The target is the flagellar protein FliJ from Sphingomonadales: MNNPKKLARIHRVRTLQLGLTRAEEMRAGEKLDSEAALSARIAGLVDAVSPVAQSASAFSLGASAHYRERLHQSALAAAQREQNARLLLERSAEATRAAKRDQSAVEKLMERARHRQDARERRALEDVPAFPRKRHDPC

The starting design is a 68-residue minibinder: NYAKDFISIMKEALEILFKALETDDPEDVERFAKILKKALKNVDDPDNKEFIKQALELVEEIIEDASE

Folding the sequences together gives this model.
């Protein structure tokens, strides 16, 4: 059975673990922001090249099948990286929720231990003999 | 130098500390402290150093209480 001091130390470990998952989640969010920004920049380049067939601009030769294919592949790669970052963030958020549940579980154990101690102390005060009730069958 | 990132290393280290607390084994707690001190020497990022220092504070508290 865990004593209150041990429970408090376990709670501190769970608090550190929760903090670590929050740091991981924040880093994953920053990664997603970075990948999303890159994906948006590449999408803008794709849009600029796509309308080049409408314009005889400097990208007329750059609208060649080869250049458009390279840019399209870059856009697909960026989209894949963004999706991977999004999945990582989702996993990190799940880990944070799990760590919070673990911390909360310890808090409930600490509350139950405190309640048991209060009840024991109250019973000790009630058992102080004030009158002869000991004729009751002891159980 | 660690091949794994800081978060992965600290996750493993905290699992070791959790197990040591369950067994009430001061040698396991001291083993955990050694791991943290080694990690502190290899980490340059101030936020990561602060995390390690907080974990060491807990460990030193446990060791101090056990020595009484």
């Amino acid at each position: 059975m865990n004593n209150p001091k041990k429970l408090a130390r376990i709670h501190r470990v769970r608090t550190l673990q929760l903090g670590l998952t929050r740091a991981e989640e924040m880093r994953a969010g920053e990664k997603l922001d970075s990948e999303a920004a890159l994906s948006a920049r590449i999408a803008g380049l794709v849009d600029a090249v796509s309308p080049v067939a409408q314009s005889a601009s400097a990208f007329s030769l750059g609208a060649s099948a080869h250049y458009r294919e390279r840019l399209h592949q870059s856009a697909l790669a960026a989209a894949q990286r963004e999706q991977n970052a999004r999945l990582l963030l989702e996993r990190s958020a799940e880990a944070t929720r799990a760590a919070k549940r673990d911390q909360s579980a310890v808090e409930k154990l600490m509350e139950r231990a405190r309640h048991r101690q209060d009840a024991r102390e109250r019973r000790a005060l009630e058992d102080v003999p004030a009158f002869p009730r000991k004729r009751h069958d002891p159980c | 130098n660690y091949a794994k990132d800081f978060i992965s290393i600290m996750k493993e280290a905290l699992e070791i500390l959790f197990k040591a607390l369950e067994t009430d084994d001061p040698e396991d707690v001291e083993r955990f402290a050694k791991i943290l001190k080694k990690a502190l020497k290899n980490v340059d990022d101030p936020d990561n150093k602060e995390f390690i220092k907080q974990a060491l504070e807990l460990v030193e508290e446990i060791i101090e209480d056990a020595s009484e």

The site is a helical stretch of FliJ from Lys5 to Arg27, where Ile10, Val13, Leu16 and Leu20 form a hydrophobic strip flanked by mostly basic residues. The binder meets it chiefly through helices 1 and 3. All structures and binding effects described here are computed, not measured. Each variant is built on and compared with the running best, initially the starting design.

## Variant 1

The combination D5S, E22K, D24S and L58K is predicted to be severely damaging. No reliable pose emerges, so its contacts are unknown. The mutations remove the binder's Asp5 and Asp24, which pair with the target's Arg27 and Lys6, and put lysine where Leu58 lay against the target's Arg9 and Arg12. Charge repulsion is a plausible cause.

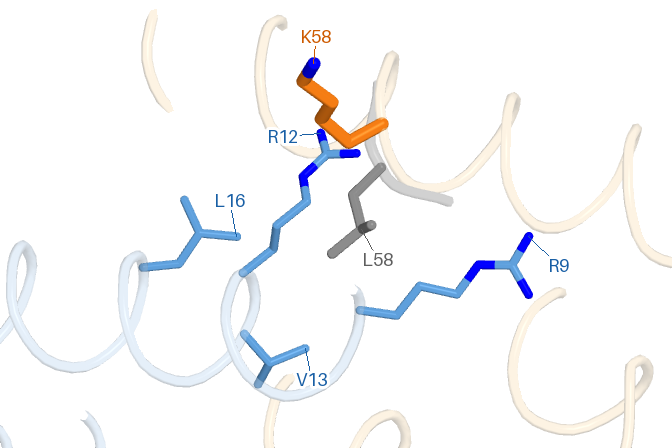
L58K, overlaid on the earlier pose near Arg9, Arg12, Val13 and Leu16, with the old side chain gray, the new one orange and target residues blue. In every panel, a dashed line is a polar contact in that particular model; only those that persist from model to model count as bonds in the text.

## Variant 2

Together, D5A, F51Y, Q54I and E61D are predicted to be damaging. Binder Tyr51 hydrogen-bonds to the backbone of target Leu16, and Ile54 packs against that leucine, but position 51 loses target Leu20. Ala5 and the shortened Asp61 give up salt bridges to the target's Arg27 and Arg12. These losses may outweigh the gains.

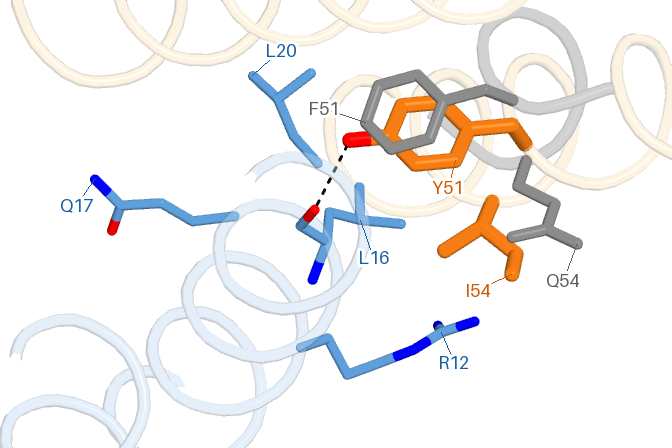
F51Y and Q54I beside target Arg12, Leu16, Gln17 and Leu20.

## Variant 3

Pairing M10E with K11I is predicted to be damaging. Binder Glu10 still lies against target Leu20, but brings a charge to a hydrophobic surface. Ile11 replaces neither role of Lys11, whose aliphatic stem covered Leu20 while its amine paired with target Glu24.

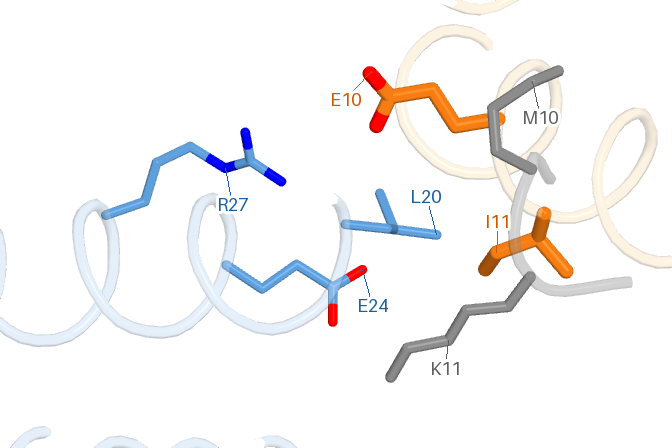
M10E and K11I with target Leu20, Glu24 and Arg27.

## Variant 4

For L21F with A55G, the predicted effect is severely damaging. Binder Phe21 keeps the leucine's contacts and adds target Val13, while Glu22 loses its backbone hydrogen bond to target Lys6. The contacts hardly explain so large a decline; the ring may fit poorly, or glycine may destabilize helix 3.

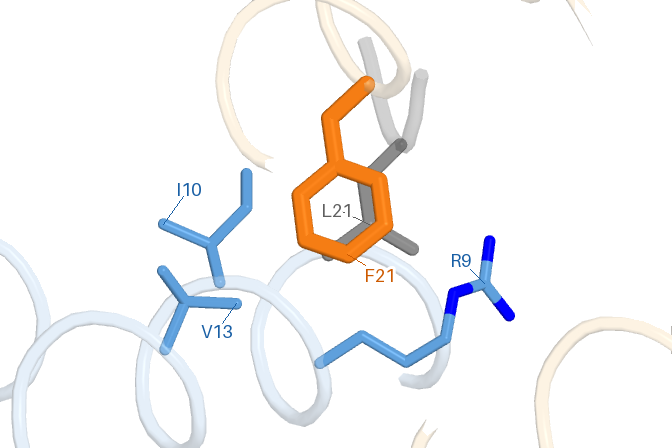
L21F beside target Arg9, Ile10 and Val13.

## Variant 5

I7V, E22D, F51V and Q54T are jointly predicted to be damaging. Binder Val7 extends its contacts to the target's Ala23 and Arg27, and Thr54 settles against target Leu16. However, Val51 appears too short to replace the ring that covered Leu16 and Leu20, and the binder's backbone hydrogen bonds to target Lys6 disappear.

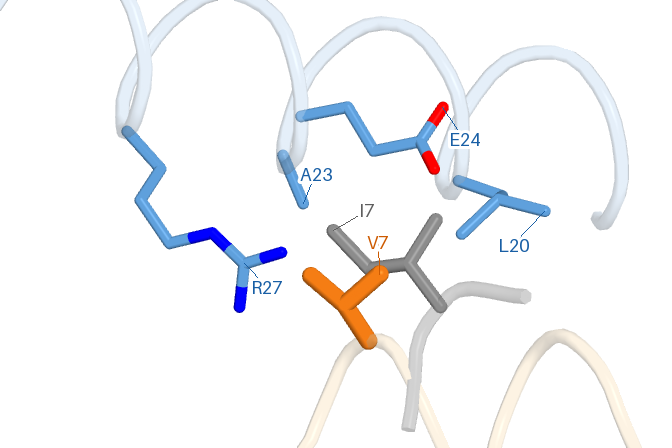
I7V among target Leu20, Ala23, Glu24 and Arg27.

## Variant 6

With D24R, L58M, E61R and D65N, the change is predicted to be severely damaging. The binder cannot be placed with confidence. Its Asp24, Glu61 and Asp65 formed salt bridges with the target's Lys5, Lys6, Arg9 and Arg12, so neutralizing or reversing these charges probably sets the binder against the basic patch.

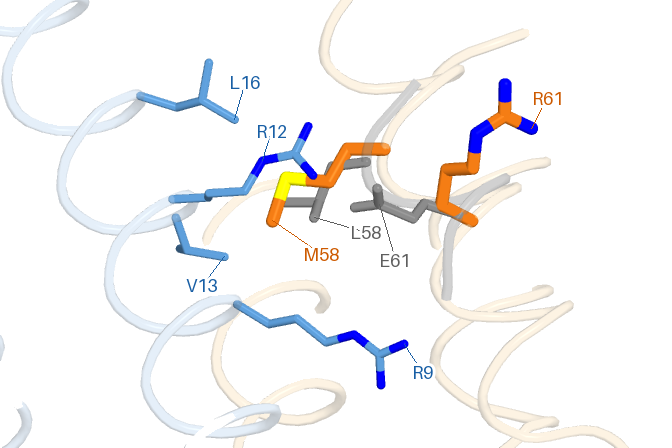
L58M and E61R, overlaid on the earlier pose near target Arg9, Arg12, Val13 and Leu16.

## Variant 7

M10E combined with F18Q is predicted to be severely damaging. Binder Phe18 spanned the target's Ile10, Val13 and Arg14, whereas Gln18 only grazes the latter two. Binder Glu22 and Asp24 also lose their hold on target Lys6. Loss of the aromatic cover is a likely cause, although Glu10, again beside target Leu20, may contribute.

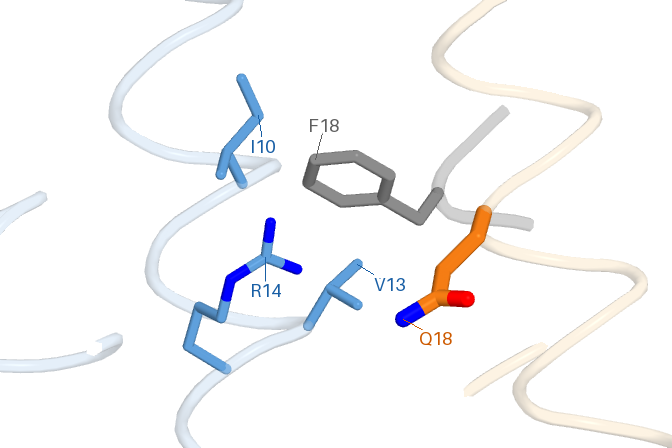
F18Q facing target Ile10, Val13 and Arg14.

## Variant 8

The pair E15V and E22R is predicted to be damaging. Binder position 15 loses only a marginal contact with target Gln17. Arg22 merely brushes target Lys6, without the backbone hydrogen bond that Glu22 made, perhaps because the like charges repel.

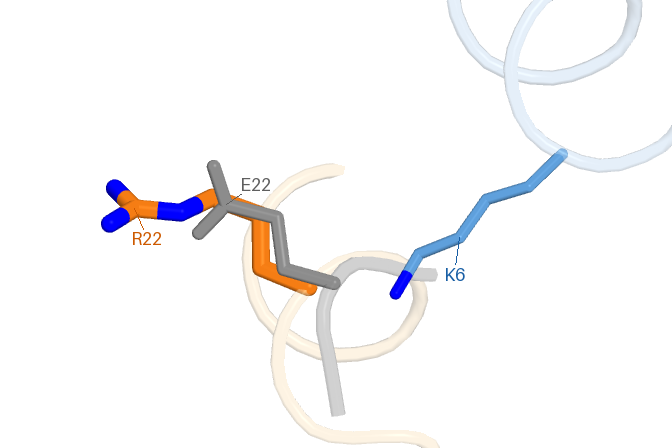
E22R next to target Lys6.

## Variant 9

Y2F with A3S is predicted to be advantageous. Neither original residue had a persistent contact, but binder Phe2 now rests on the target's Leu20 and Ala23, and Ser3 lightly touches target Arg27. Without its hydroxyl, the ring may sit more readily on this nonpolar surface, though neither mutation is tested alone. This variant becomes the running best.

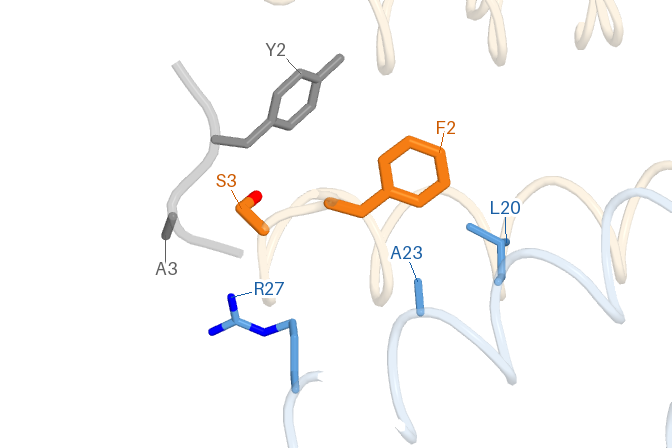
Y2F and A3S near target Leu20, Ala23 and Arg27, with the old binder overlaid on the new pose.

## Variant 10

Introducing F2N and D24E is predicted to be severely damaging. Binder Glu24 preserves the salt bridge to target Lys6, whereas the small, polar Asn2 leaves the target's Leu20 and Ala23. This points to the lost ring as the likelier cause.

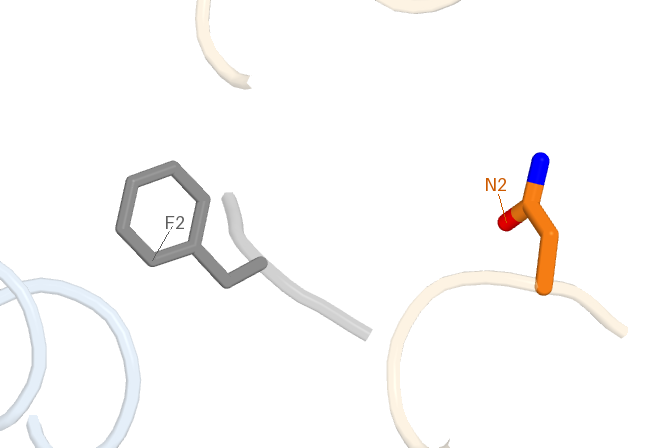
F2N, with the old binder overlaid on the new pose and no target residue near enough to draw.

## Variant 11

The set A13I, K19A, L21I and E22I is predicted to be advantageous. Binder Ile22 exchanges the glutamate's contact with target Met1 for packing on Ile10 and a backbone hydrogen bond to Lys6. It thus takes over contacts from position 21, where isoleucine retains only target Arg9. Binder positions 13 and 19 make no lasting contact before or after. Better coverage of Ile10 may help, but the gain cannot be assigned to one mutation. All four are carried forward in the new running best.

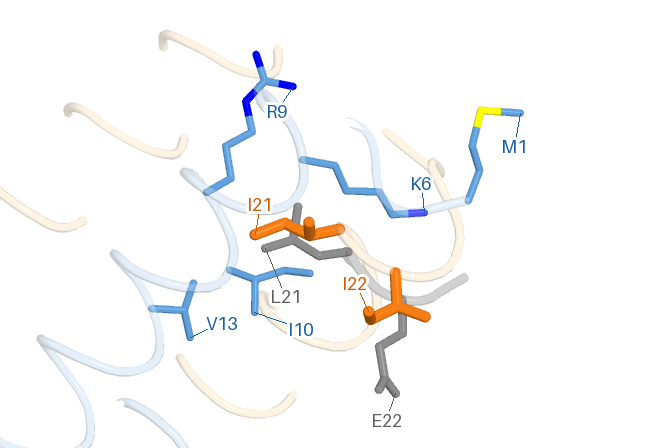
L21I and E22I with target Met1, Lys6, Arg9, Ile10 and Val13.

## Variant 12

The substitutions D24W and I62W are predicted to be damaging. Binder Trp24 lies against target Lys6 but cannot form the aspartate's salt bridge, and Trp62 contacts target Arg9 just as isoleucine did. Binder Ile22 also slips off target Ile10. Added bulk seems a poor exchange for charge pairing.

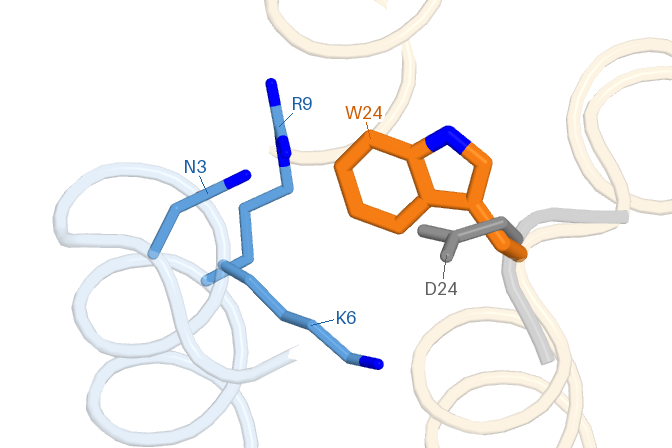
D24W near target Asn3, Lys6 and Arg9.

## Variant 13

When L14V accompanies L17W, the result is predicted to be severely damaging. Binder Val14 keeps target Gln17 but no longer reaches Leu16 or Leu20. Trp17 adds Leu16 to its contact with target Val13, yet the binder's Phe18 and Ile22 both lose target Ile10. Redistributing volume in this way may disturb the fit along helix 1.

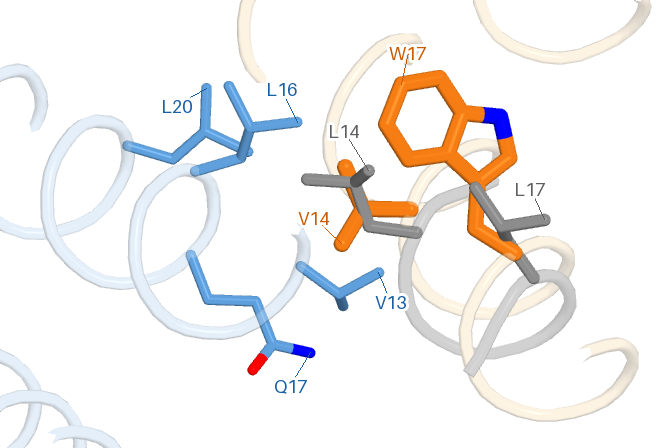
L14V and L17W against target Val13, Leu16, Gln17 and Leu20.

## Variant 14

L14F together with I21V is predicted to be severely damaging. Binder Phe14 touches the same target residues as leucine, namely Leu16, Gln17 and Leu20, and Val21 adds target Ile10. Binder Asp65 loses its salt bridge to target Lys5, but otherwise the contacts offer little explanation.

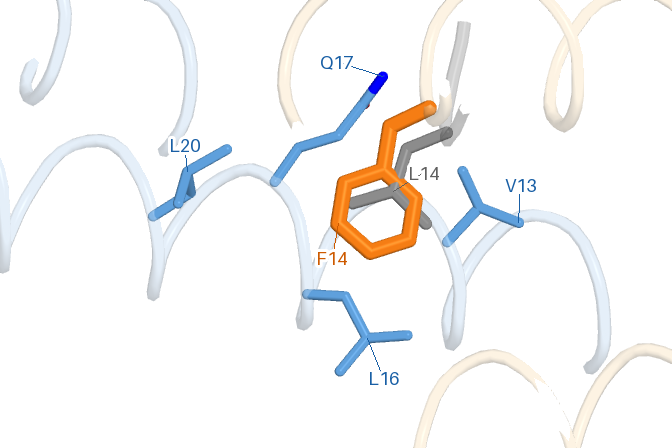
L14F beside target Val13, Leu16, Gln17 and Leu20.

## Variant 15

Taken together, F2Q, M10Y, E61I and I62W are predicted to be severely damaging. Binder Gln2 gives up the packing on the target's Leu20 and Ala23, along with a backbone hydrogen bond to Arg27 that Phe2 makes in the running best. Ile61 cannot pair with target Arg12, and Asp24 loses target Lys6. Binder Tyr10 and Trp62 only keep existing partners, so both ends of the interface appear to suffer without compensation.

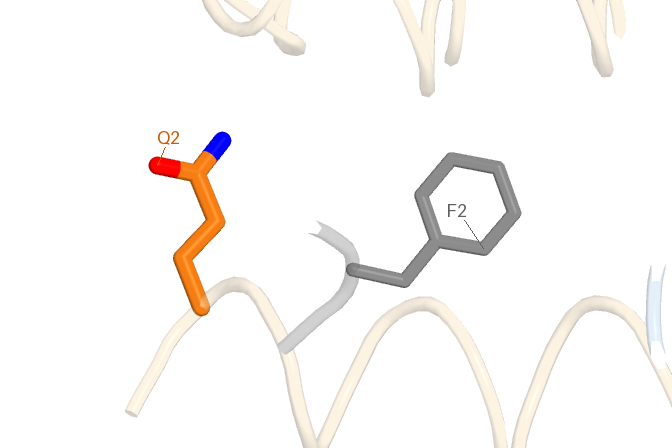
F2Q, with the old binder overlaid on the new pose and no target residue within drawing range.

## Variant 16

Combining L14F with D65Q is predicted to be severely damaging. Binder Gln65 offers a hydrogen bond to target Arg9 in place of the aspartate's salt bridges to Lys5 and Arg9. Phe14 again keeps the leucine's partners. The shared decline with variant 14 suggests that the ring fits poorly, although both variants also lose the pairing with Lys5.

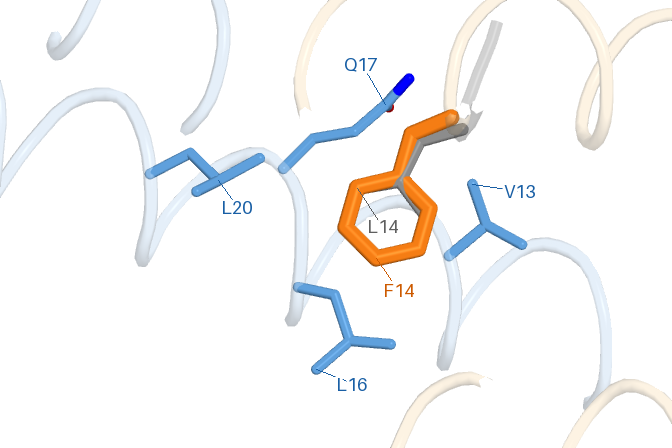
L14F with target Val13, Leu16, Gln17 and Leu20.

## What the target asks of a binder

The best design overall is variant 11, which carries Y2F, A3S, A13I, K19A, L21I and E22I and has a confidently predicted interface: NFSKDFISIMKEILEILFAAIITDDPEDVERFAKILKKALKNVDDPDNKEFIKQALELVEEIIEDASE

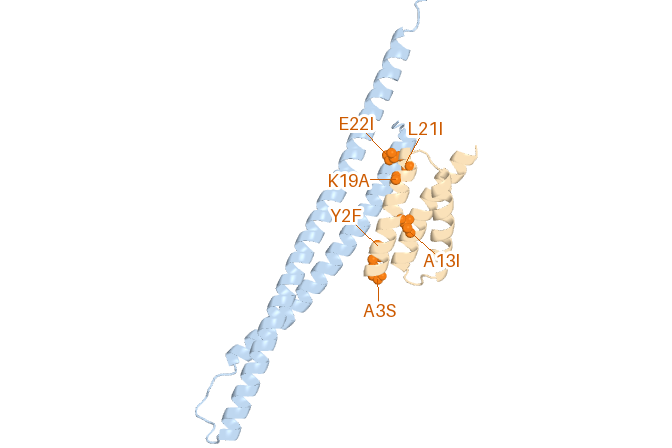
The final complex, with the target pale blue, the binder pale orange and side chains that differ from the start as orange spheres.

The predictions favor close hydrophobic coverage of the target helix, though the individual preferences are inferred from combined mutations. Binder Phe2, Met10, Leu14 and Phe51 gather around target Leu20, with Leu14 and Phe51 also covering Leu16. Binder Leu17 and Phe18 cover target Val13, while Phe18 and Ile22 cover Ile10. Phenylalanine is favored at binder positions 2, 18 and 51, and medium-sized aliphatic residues at 14, 17, 21 and 22.

Around this strip, the predictions favor complementary charge: binder Asp24 for target Lys6, Glu61 for Arg12, Asp65 for Lys5 and Arg9, and Lys11 for Glu24. Binder Ile21, Leu58 and Ile62 provide nonpolar packing against target Arg9. The changes to avoid are positive charges facing the basic patch, loss of the acids that pair with it, polar replacements at binder positions 2, 10 and 18, and large aromatic residues at 14, 17 and 21, which accompany worse predicted binding even when they keep or add contacts.